The starting design is a 65-residue minibinder whose two helices, joined by a short loop, lie against a largely helical face of a bacterial nucleotidyltransferase. Structures and binding outcomes alike are computed predictions here, not measurements.

Target sequence: MTEENLPSERWKQRFQNYKKALLQLNEAVEAYDEKSPNIIKEGVLQRFEFTHELAWKVLKDYLEYEGHQNITGSRTTTRLAFNLGLIQDGQTWMDMIESRNKTVHAYDASILETEFSKVRESYNACFIQLKEKLSTL

Starting design: SDLDKEIKKAEKELRKVIDIAKKYFKKADDDDDEDDEKKYEIAEKLDKAFPKLAKLLKKKRKEDN

Modelled complex:
Amino acid sequence: MTEENLPSERWKQRFQNYKKALLQLNEAVEAYDEKSPNIIKEGVLQRFEFTHELAWKVLKDYLEYEGHQNITGSRTTTRLAFNLGLIQDGQTWMDMIESRNKTVHAYDASILETEFSKVRESYNACFIQLKEKLSTL
Amino acid sequence: SDLDKEIKKAEKELRKVIDIAKKYFKKADDDDDEDDEKKYEIAEKLDKAFPKLAKLLKKKRKEDN
């Protein structure tokens, strides 16, 4: 069946891609630390941005599957997901959106170091929790 | 050195992928899904270029120690 993405199939299909992206991010976060060269840290941040893109969009797909309407943008999706218990740390998830906004064009060294640390120490755990939650649904 | 030249080449390759990724991954507040397949292709390129450089940098670190 390749012609139609049923509502349940859409969020589950995006969830498969989310799990792949998260696996790559996890491996990078475990292998590299603050001593890594800047280009390695930049690469980890791009993996974070892709993983976050898939995370909020799978949440949006799931919420639409559950009957929620007029969900537009990552902030609205994130707030609804938190209110419904799909994610637990709403402030950290909002901080991810701000992190992506800070890194749009270029990194200075202090921004790169700070945002890399947030991914390693805080954001990656949120993605793992989401994977575990969505696996139960 | 030959290792330094390999690192420089791998770094340039990874930089190109990162620059492309910034164009496609930066729209966190946008509901636009039309570029999804391109984003997956870029992510796969990142998955190949990233370990290539990382292995060379580990080798360089060992030689300097």
């Amino acid at each position: 069946m390749t012609e139609e993405n049923l509502p349940s199939e859409r969020w589950k299909q995006r969830f498969q891609n989310y799990k792949k992206a998260l696996l790559q991010l996890n491996e990078a976060v475990e292998a590299y630390d603050e001593k890594s060269p800047n280009i390695i840290k930049e690469g980890v941040l791009q993996r974070f941005e892709f993983t976050h893109e898939l995370a909020w969009k799978v949440l949006k797909d799931y919420l639409e599957y559950e009957g929620h309407q007029n969900i537009t943008g990552s902030r609205t999706t994130t707030r609804l997901a938190f209110n419904l218990g799909l994610i637990q740390d709403g402030q950290t998830w909002m901080d991810m959106i701000e992190s992506r906004n800070k890194t749009v064009h270029a990194y200075d060294a202090s921004i790169l170091e700070t945002e890399f640390s947030k991914v390693r120490e805080s954001y990656n755990a949120c993605f793992i929790q989401l994977k575990e939650k969505l696996s139960t649904l | 050195s030959d290792l330094d030249k390999e690192i420089k080449k791998a770094e340039k390759e990874l930089r190109k992928v990162i620059d492309i990724a910034k164009k496609y991954f930066k729209k966190a507040d946008d509901d636009d899904d039309e570029d999804d397949e391109k984003k997956y292709e870029i992510a796969e390129k990142l998955d190949k270029a990233f370990p290539k450089l990382a292995k060379l940098l580990k080798k360089k670190r060992k030689e300097d120690n």

At one end of the site, binder Leu14, Ile18, Phe50 and Leu53 gather around target Ile39, Ile40 and Gly43. In the middle, binder Phe25, Tyr40 and Ala43 surround the target's own Phe50. At the other end, the acidic loop and the start of the second helix reach toward target Arg14, Lys57 and Ser74. Each new design is made from the best so far, the working design, and compared with it.

The first design carries D29S and L53F. Binder Asp29, in the loop, hydrogen-bonds to target Ser74, and binder Leu53 rests on target Ile40. The substitutions are predicted to enhance affinity, and both are kept. Phe53 now covers target Ile39 as well as Ile40, while Ser29 only grazes target Ser74 and binder Asp31 lets go of target Thr72 and Gly73. Broader hydrophobic cover is a likely reason, though the two edits cannot be separated.

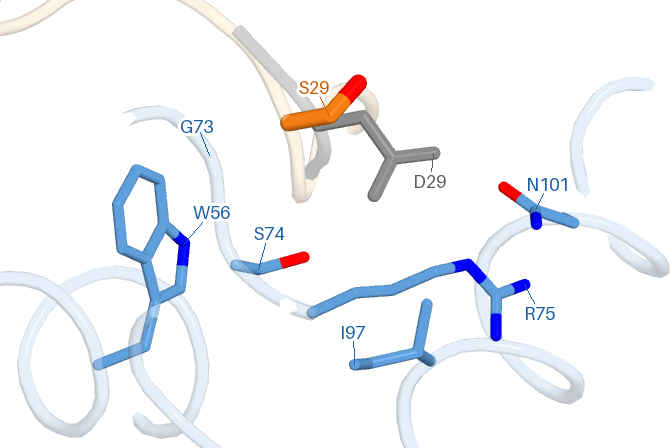
D29S near target Trp56, Gly73 and Ser74, with the old side chain gray, the new one orange and target residues blue. These views use one predicted model apiece and draw its polar contacts as dashes; the description keeps to bonds found in a majority of the models.

Next come I20L, K26T and P51N. Binder Ile20 has no stable partner, Lys26 makes a backbone hydrogen bond to target Arg100, and Pro51 brushes target Arg47. Introduced together, they are a computed improvement for binding and join the working design. Thr26 sits against target Val104, Asn51 hydrogen-bonds to target Arg47, and Leu20 stays off the interface. The new contacts may help, as may removing a proline from the second helix.

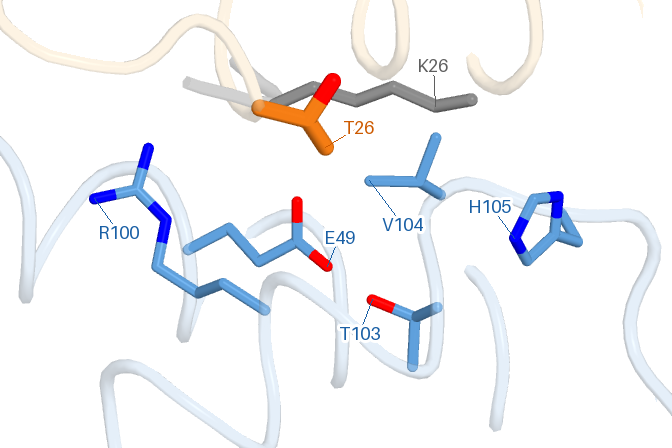
K26T beside target Arg100, Thr103 and Val104.

D30P and D33Q replace binder Asp30, which skims target Glu53, Trp56 and Lys57, and binder Asp33, now salt-bridged to target Arg10. With these in place, the binder is expected to bind about the same, so neither is kept. Pro30 just reaches target Lys57 and Gln33 finds no lasting partner, suggesting that this salt bridge is dispensable.

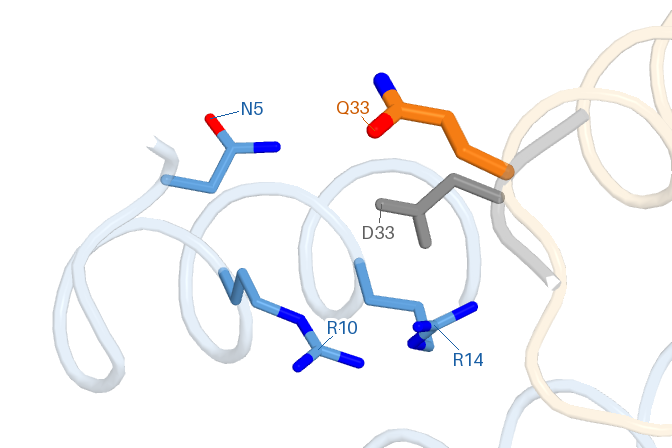
D33Q with target Asn5, Arg10 and Arg14.

Another design combines E11K, T26G and D33E, where the old side chains graze target Ile39, lean on target Val104 and pair with target Arg10, respectively. Should these be adopted, the target is predicted to be held about as tightly, and the working design stands. Lys11 settles against target Ile39, Gly26 keeps only faint contacts, and Glu33 loses the salt bridge despite its charge. Small gains and losses may cancel.

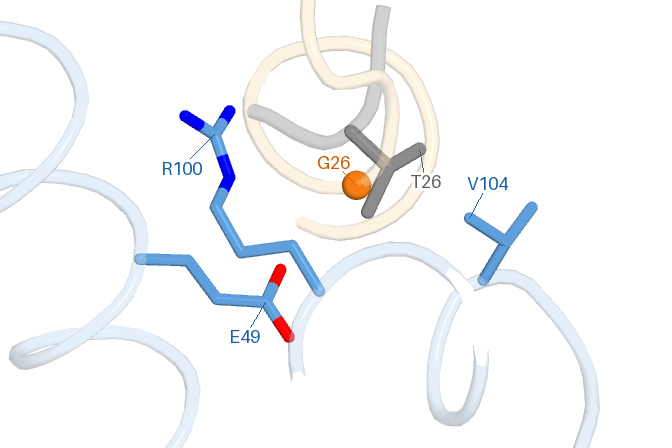
T26G among target Glu49, Arg100 and Val104.

D31G and D47N remove two negative charges. Binder Asp31 lightly touches target Lys57, while binder Asp47 hydrogen-bonds to target Gln24 and salt-bridges to target Arg47. The substitutions are roughly neutral for modelled affinity and are left behind. Gly31 has no regular contact, but Asn47 still lies against target Gln24 and hydrogen-bonds to target Arg47, so an amide seems an adequate stand-in.

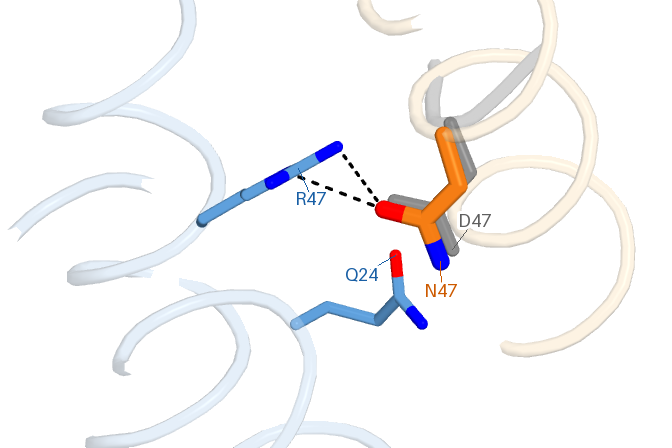
D47N between target Gln24 and Arg47.

L14D, I18Y and L46M alter three hydrophobic positions. Binder Leu14 rests on target Ile39, Ile18 spans target Ile39, Glu42 and Gly43, and Leu46 meets target Gln46. Together the edits are a large setback for predicted binding and are dropped. No reliable bound arrangement emerges, so there are no new contacts to read. A carboxylate beside an isoleucine is probably costly, and the tyrosine may be too bulky, but neither is tested alone.

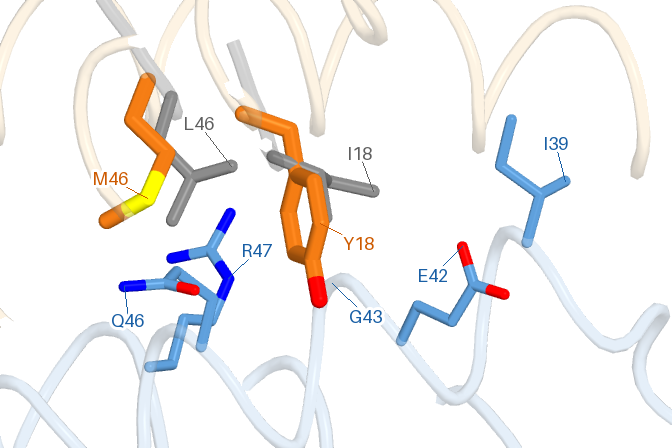
I18Y and L46M with target Ile39, Glu42, Gly43, Gln46 and Arg47.

Y40L and F50Q exchange two aromatics. Binder Tyr40 hydrogen-bonds to target Asn17 and covers target Phe50 and Leu54; binder Phe50 nestles among target Tyr32, Ile40, Gly43, Val44 and Arg47. With both edits in place, the binder is predicted to bind much as before, and the aromatics stay. Leu40 retains contact with target Asn17 and Phe50, while Gln50 hydrogen-bonds to the target's Ile40 backbone and Arg47. These bonds, plus one from binder Glu44 to target Gln24, may offset the lost packing.

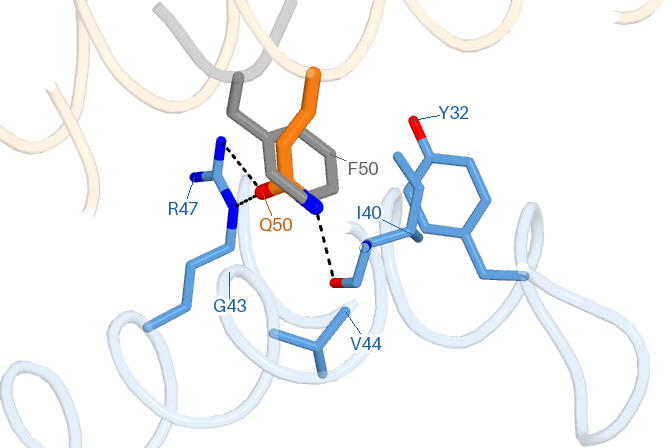
F50Q amid target Tyr32, Ile40, Gly43, Val44 and Arg47.

T26Y and D47Y put tyrosines where the binder meets target Val104 and the target's Gln24 and Arg47. Were they adopted, the target would be held about equally tightly in the prediction, so they are passed over. Tyr26 still leans on target Val104, and Tyr47 trades the salt bridge for a hydrogen bond to target Glu27. Both sites appear to have room for a ring without rewarding it.

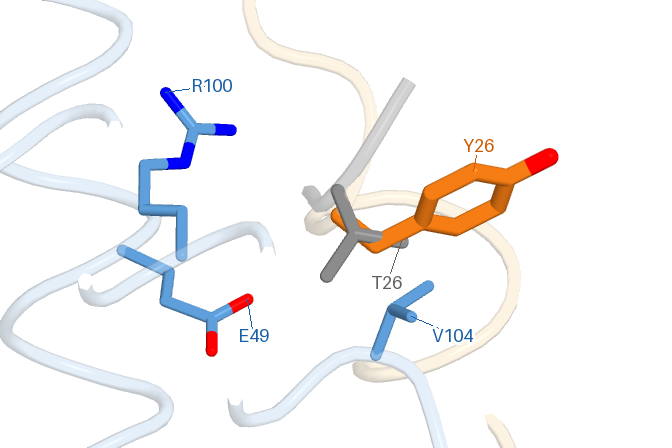
T26Y near target Glu49, Arg100 and Val104.

L14N and F25Y change the leucine on target Ile39 and the phenylalanine that contacts target Phe50 and makes a backbone hydrogen bond to target Arg100. The substitutions sharply reduce predicted affinity and are discarded. Asn14 and Tyr25 keep those same partners, so the contacts do not explain the loss. Burying a polar amide or hydroxyl against hydrophobic surface is a possible cost.

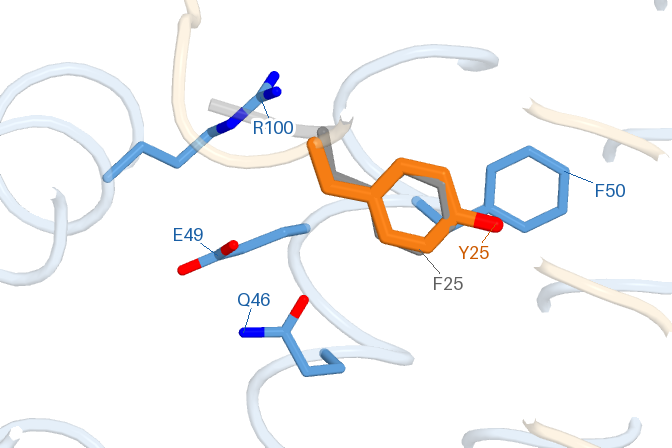
F25Y beside target Gln46, Glu49, Phe50 and Arg100.

The next design brings K22I, A28D, D36M and E37A. Binder Lys22 touches target Gln46 and Tyr107, binder Asp36 salt-bridges to target Arg14 and Lys57, and binder Ala28 and Glu37 have no settled partners. Introduced into this binder, the set is a predicted improvement, and it becomes the working design. Ile22 lies on target Gln46, Met36 lies across target Glu53 and Leu54, and Ala37 remains free. Asp28 hydrogen-bonds to target Trp56 and pairs with target Arg100, though it approaches the like charge of target Glu53. Binder Ser29 adds backbone hydrogen bonds to target Glu53 and Lys57. A better-seated loop and extra packing could both contribute.

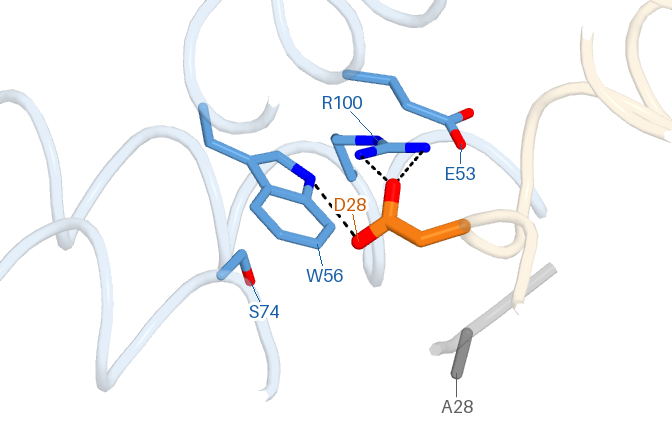
A28D with target Glu53, Trp56, Ser74 and Arg100, the old binder laid onto the new pose.

T26A, D28G and R61E remove the threonine on target Val104, the aspartate bonded to target Trp56 and Arg100, and an arginine outside the interface. With these in place, computed binding is about the same, and the working design is unchanged. Ala26 and Gly28 make only glancing contacts, and Glu61 has no steady one. The bonds of binder Asp28 thus seem inessential, perhaps because removing it also relieves repulsion from target Glu53.

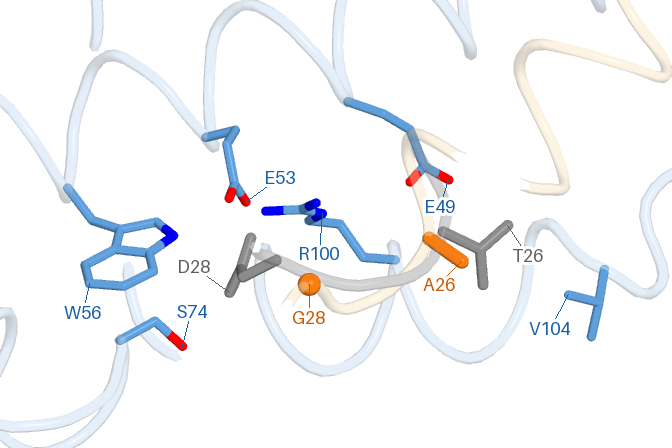
D28G and T26A near target Glu53, Trp56, Arg100 and Val104.

E11L, R15Y and A43Y follow. Binder Glu11 brushes target Ile39, Arg15 salt-bridges to target Glu42, and Ala43 sits on target Phe50. Should they be adopted, the target is expected to be held more weakly, so they are set aside. Leu11 and Tyr15 both contact target Ile39, and Tyr43 reaches target Ala21, Gln24, Arg47 and Phe50. However, the salt bridge goes, as do loop hydrogen bonds to target Trp56 and Glu53. Added bulk may shift the binder enough to loosen its loop.

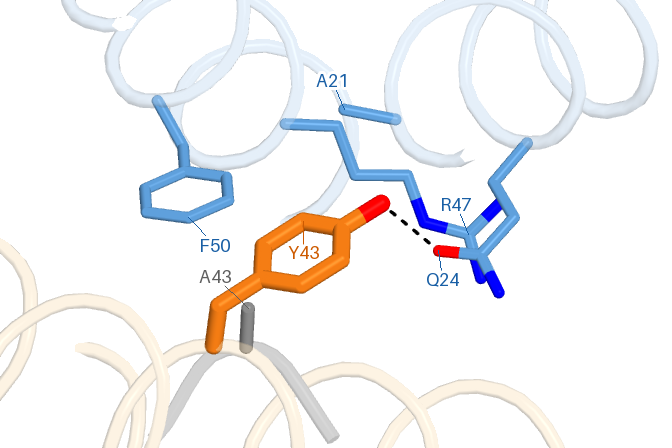
A43Y among target Ala21, Gln24, Arg47 and Phe50.

E11P and L57H edit two peripheral binder residues, which only skim target Ile39 and Pro37, respectively. The substitutions greatly reduce modelled affinity and are not retained. Contacts change little: Pro11 still skims target Ile39, and His57 has no consistent partner. The cause may lie in the binder's fold, since proline inside a helix removes a backbone hydrogen bond.

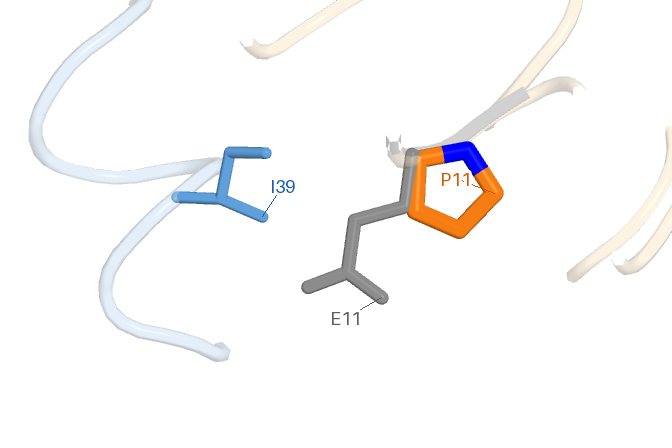
E11P beside target Ile39.

I22L, D28K, L46T and D47Q come together. Binder Ile22 and Leu46 flank target Gln46, while binder Asp28 and Asp47 pair with target Arg100 and Arg47, respectively. In this binder they are a predicted setback and go no further. Leu22 and Thr46 still meet target Gln46, and Gln47 hydrogen-bonds to target Arg47, but Lys28 disengages and binder Ile18 leaves target Ile39 and Gly43. Since glycine was tolerated at binder position 28, repulsion from target Arg100 or disturbed helix packing seems likelier than the lost loop bonds alone.

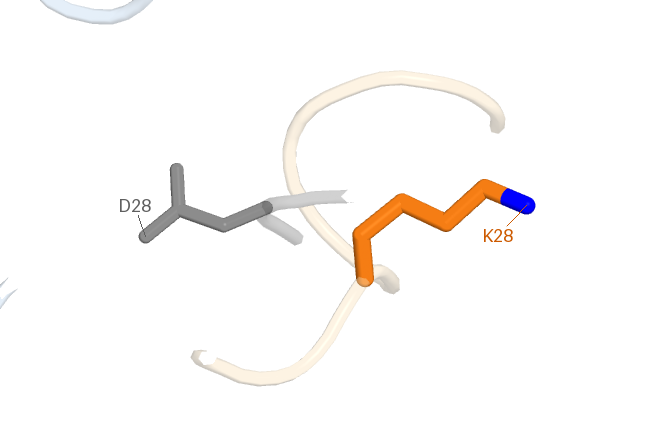
D28K with the old binder laid onto the new pose and no target residue near enough to draw.

T26K, D35I and A54V replace binder Thr26 on target Val104, the unengaged binder Asp35, and binder Ala54, which grazes target Tyr32 and Ile40. With them in place, the binder is predicted to bind about as well, and none is kept. Lys26 hydrogen-bonds to the backbone of target Val104, Val54 reaches target Ala31, and Ile35 stays unengaged. These edge contacts apparently add little.

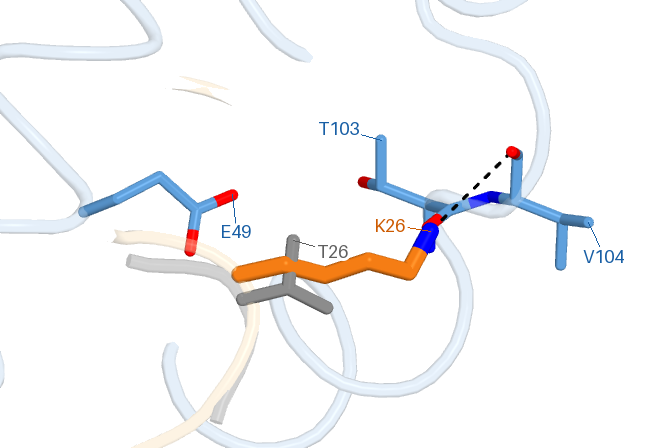
T26K near target Glu49, Thr103 and Val104.

I22H and A43L change binder residues resting on target Gln46 and Phe50, respectively. Should they be adopted, the target is predicted to be held far more weakly, so the working design stays. His22 hydrogen-bonds to target Gln46 and touches target Thr103, and Leu43 remains on target Phe50. Meanwhile binder Ile18 loses target Ile39 and binder Phe25 loses target Gln46. The new side chains may be wedging their neighbours away.

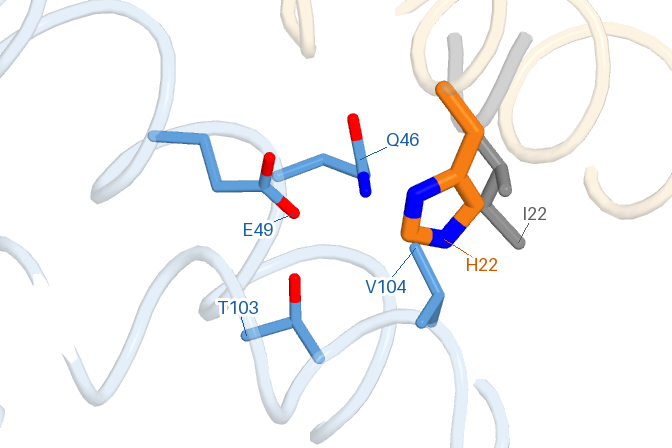
I22H with target Gln46, Glu49, Thr103 and Val104.

I18Q, I22E, F25L and A43T rework the centre. Binder Ile18 covers target Ile39, Glu42 and Gly43; binder Ile22, Phe25 and Ala43 between them cover target Gln46, Glu49 and Phe50. The substitutions reduce computed affinity and are dropped. Gln18 and Glu22 hydrogen-bond to the target backbone at Ile39 and Val104, respectively, while Leu25 and Thr43 keep contact with target Phe50. The polar bonds probably fail to repay the lost hydrophobic packing.

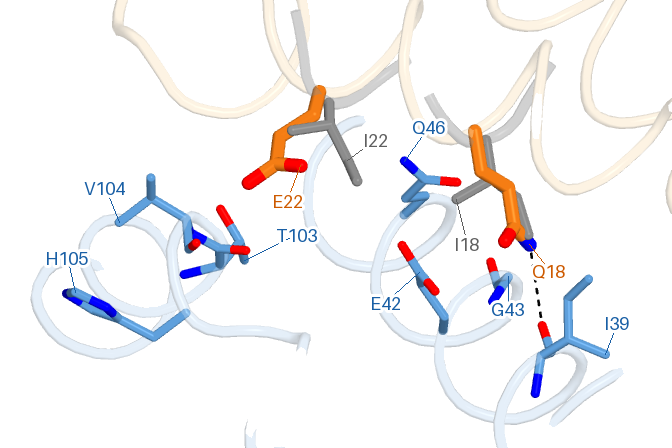
I18Q and I22E along target Ile39, Glu42, Gly43, Gln46 and Val104.

E11V, Y40V and L46S shorten the glutamate near target Ile39, the tyrosine on target Asn17, Phe50 and Leu54, and the leucine on target Gln46. Introduced together, they are a large predicted setback and are not carried forward. Val11 makes no lasting contact, Val40 reaches only target Phe50, and Ser46 hydrogen-bonds to target Gln46. Binder Ile18 and Phe25 each lose a partner too. Leucine was tolerated at binder position 40, so valine may be too short or too poor a helix former, with serine further thinning the packing.

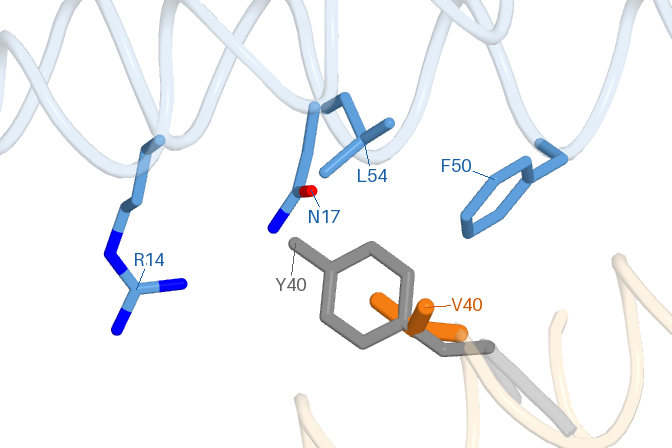
Y40V near target Arg14, Asn17, Phe50 and Leu54.

The best design overall carries I20L, K22I, K26T, A28D, D29S, D36M, E37A, P51N and L53F. It is predicted to bind far better than the start, with a confidently modelled interface.

Final design: SDLDKEIKKAEKELRKVIDLAIKYFTKDSDDDDEDMAKKYEIAEKLDKAFNKFAKLLKKKRKEDN

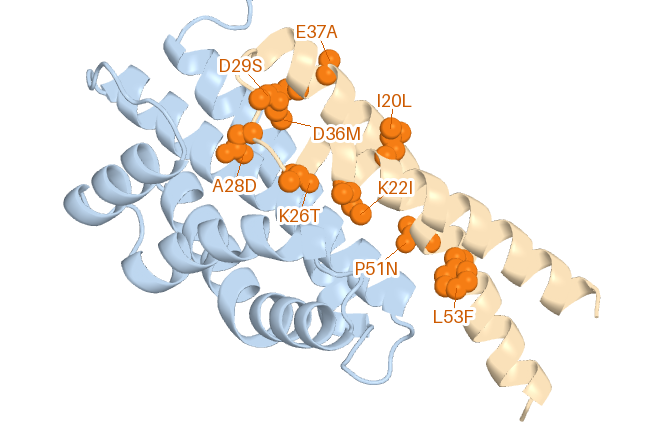
The final complex, with the target pale blue, the binder pale orange and side chains that differ from the start as orange spheres.

The predictions favor continuous hydrophobic cover along this target face, though edits always came in groups and each preference is an inference. Target Ile39 and Ile40 suit nonpolar side chains such as binder Leu14, Ile18 and Phe53. Target Gln46 is best flanked by aliphatic residues at binder positions 22 and 46, and target Phe50 by binder Phe25, a small Ala43 and a sizeable residue at 40. Binder Tyr40 and Phe50 make broad contacts, although leucine and glutamine together can stand in.

Around that core, the favored design has binder Met36 over target Glu53 and Leu54, binder Arg15 paired with target Glu42, and polar binder residues 47 and 51 facing target Arg47. Binder position 26 is permissive, and 28 accepts aspartate or glycine. The predictions argue against polar replacements at binder positions 14, 18, 22 and 46, bulk at 43, lysine at 28 and proline within the helices, and they give little reason to trade snug packing for extra hydrogen bonds.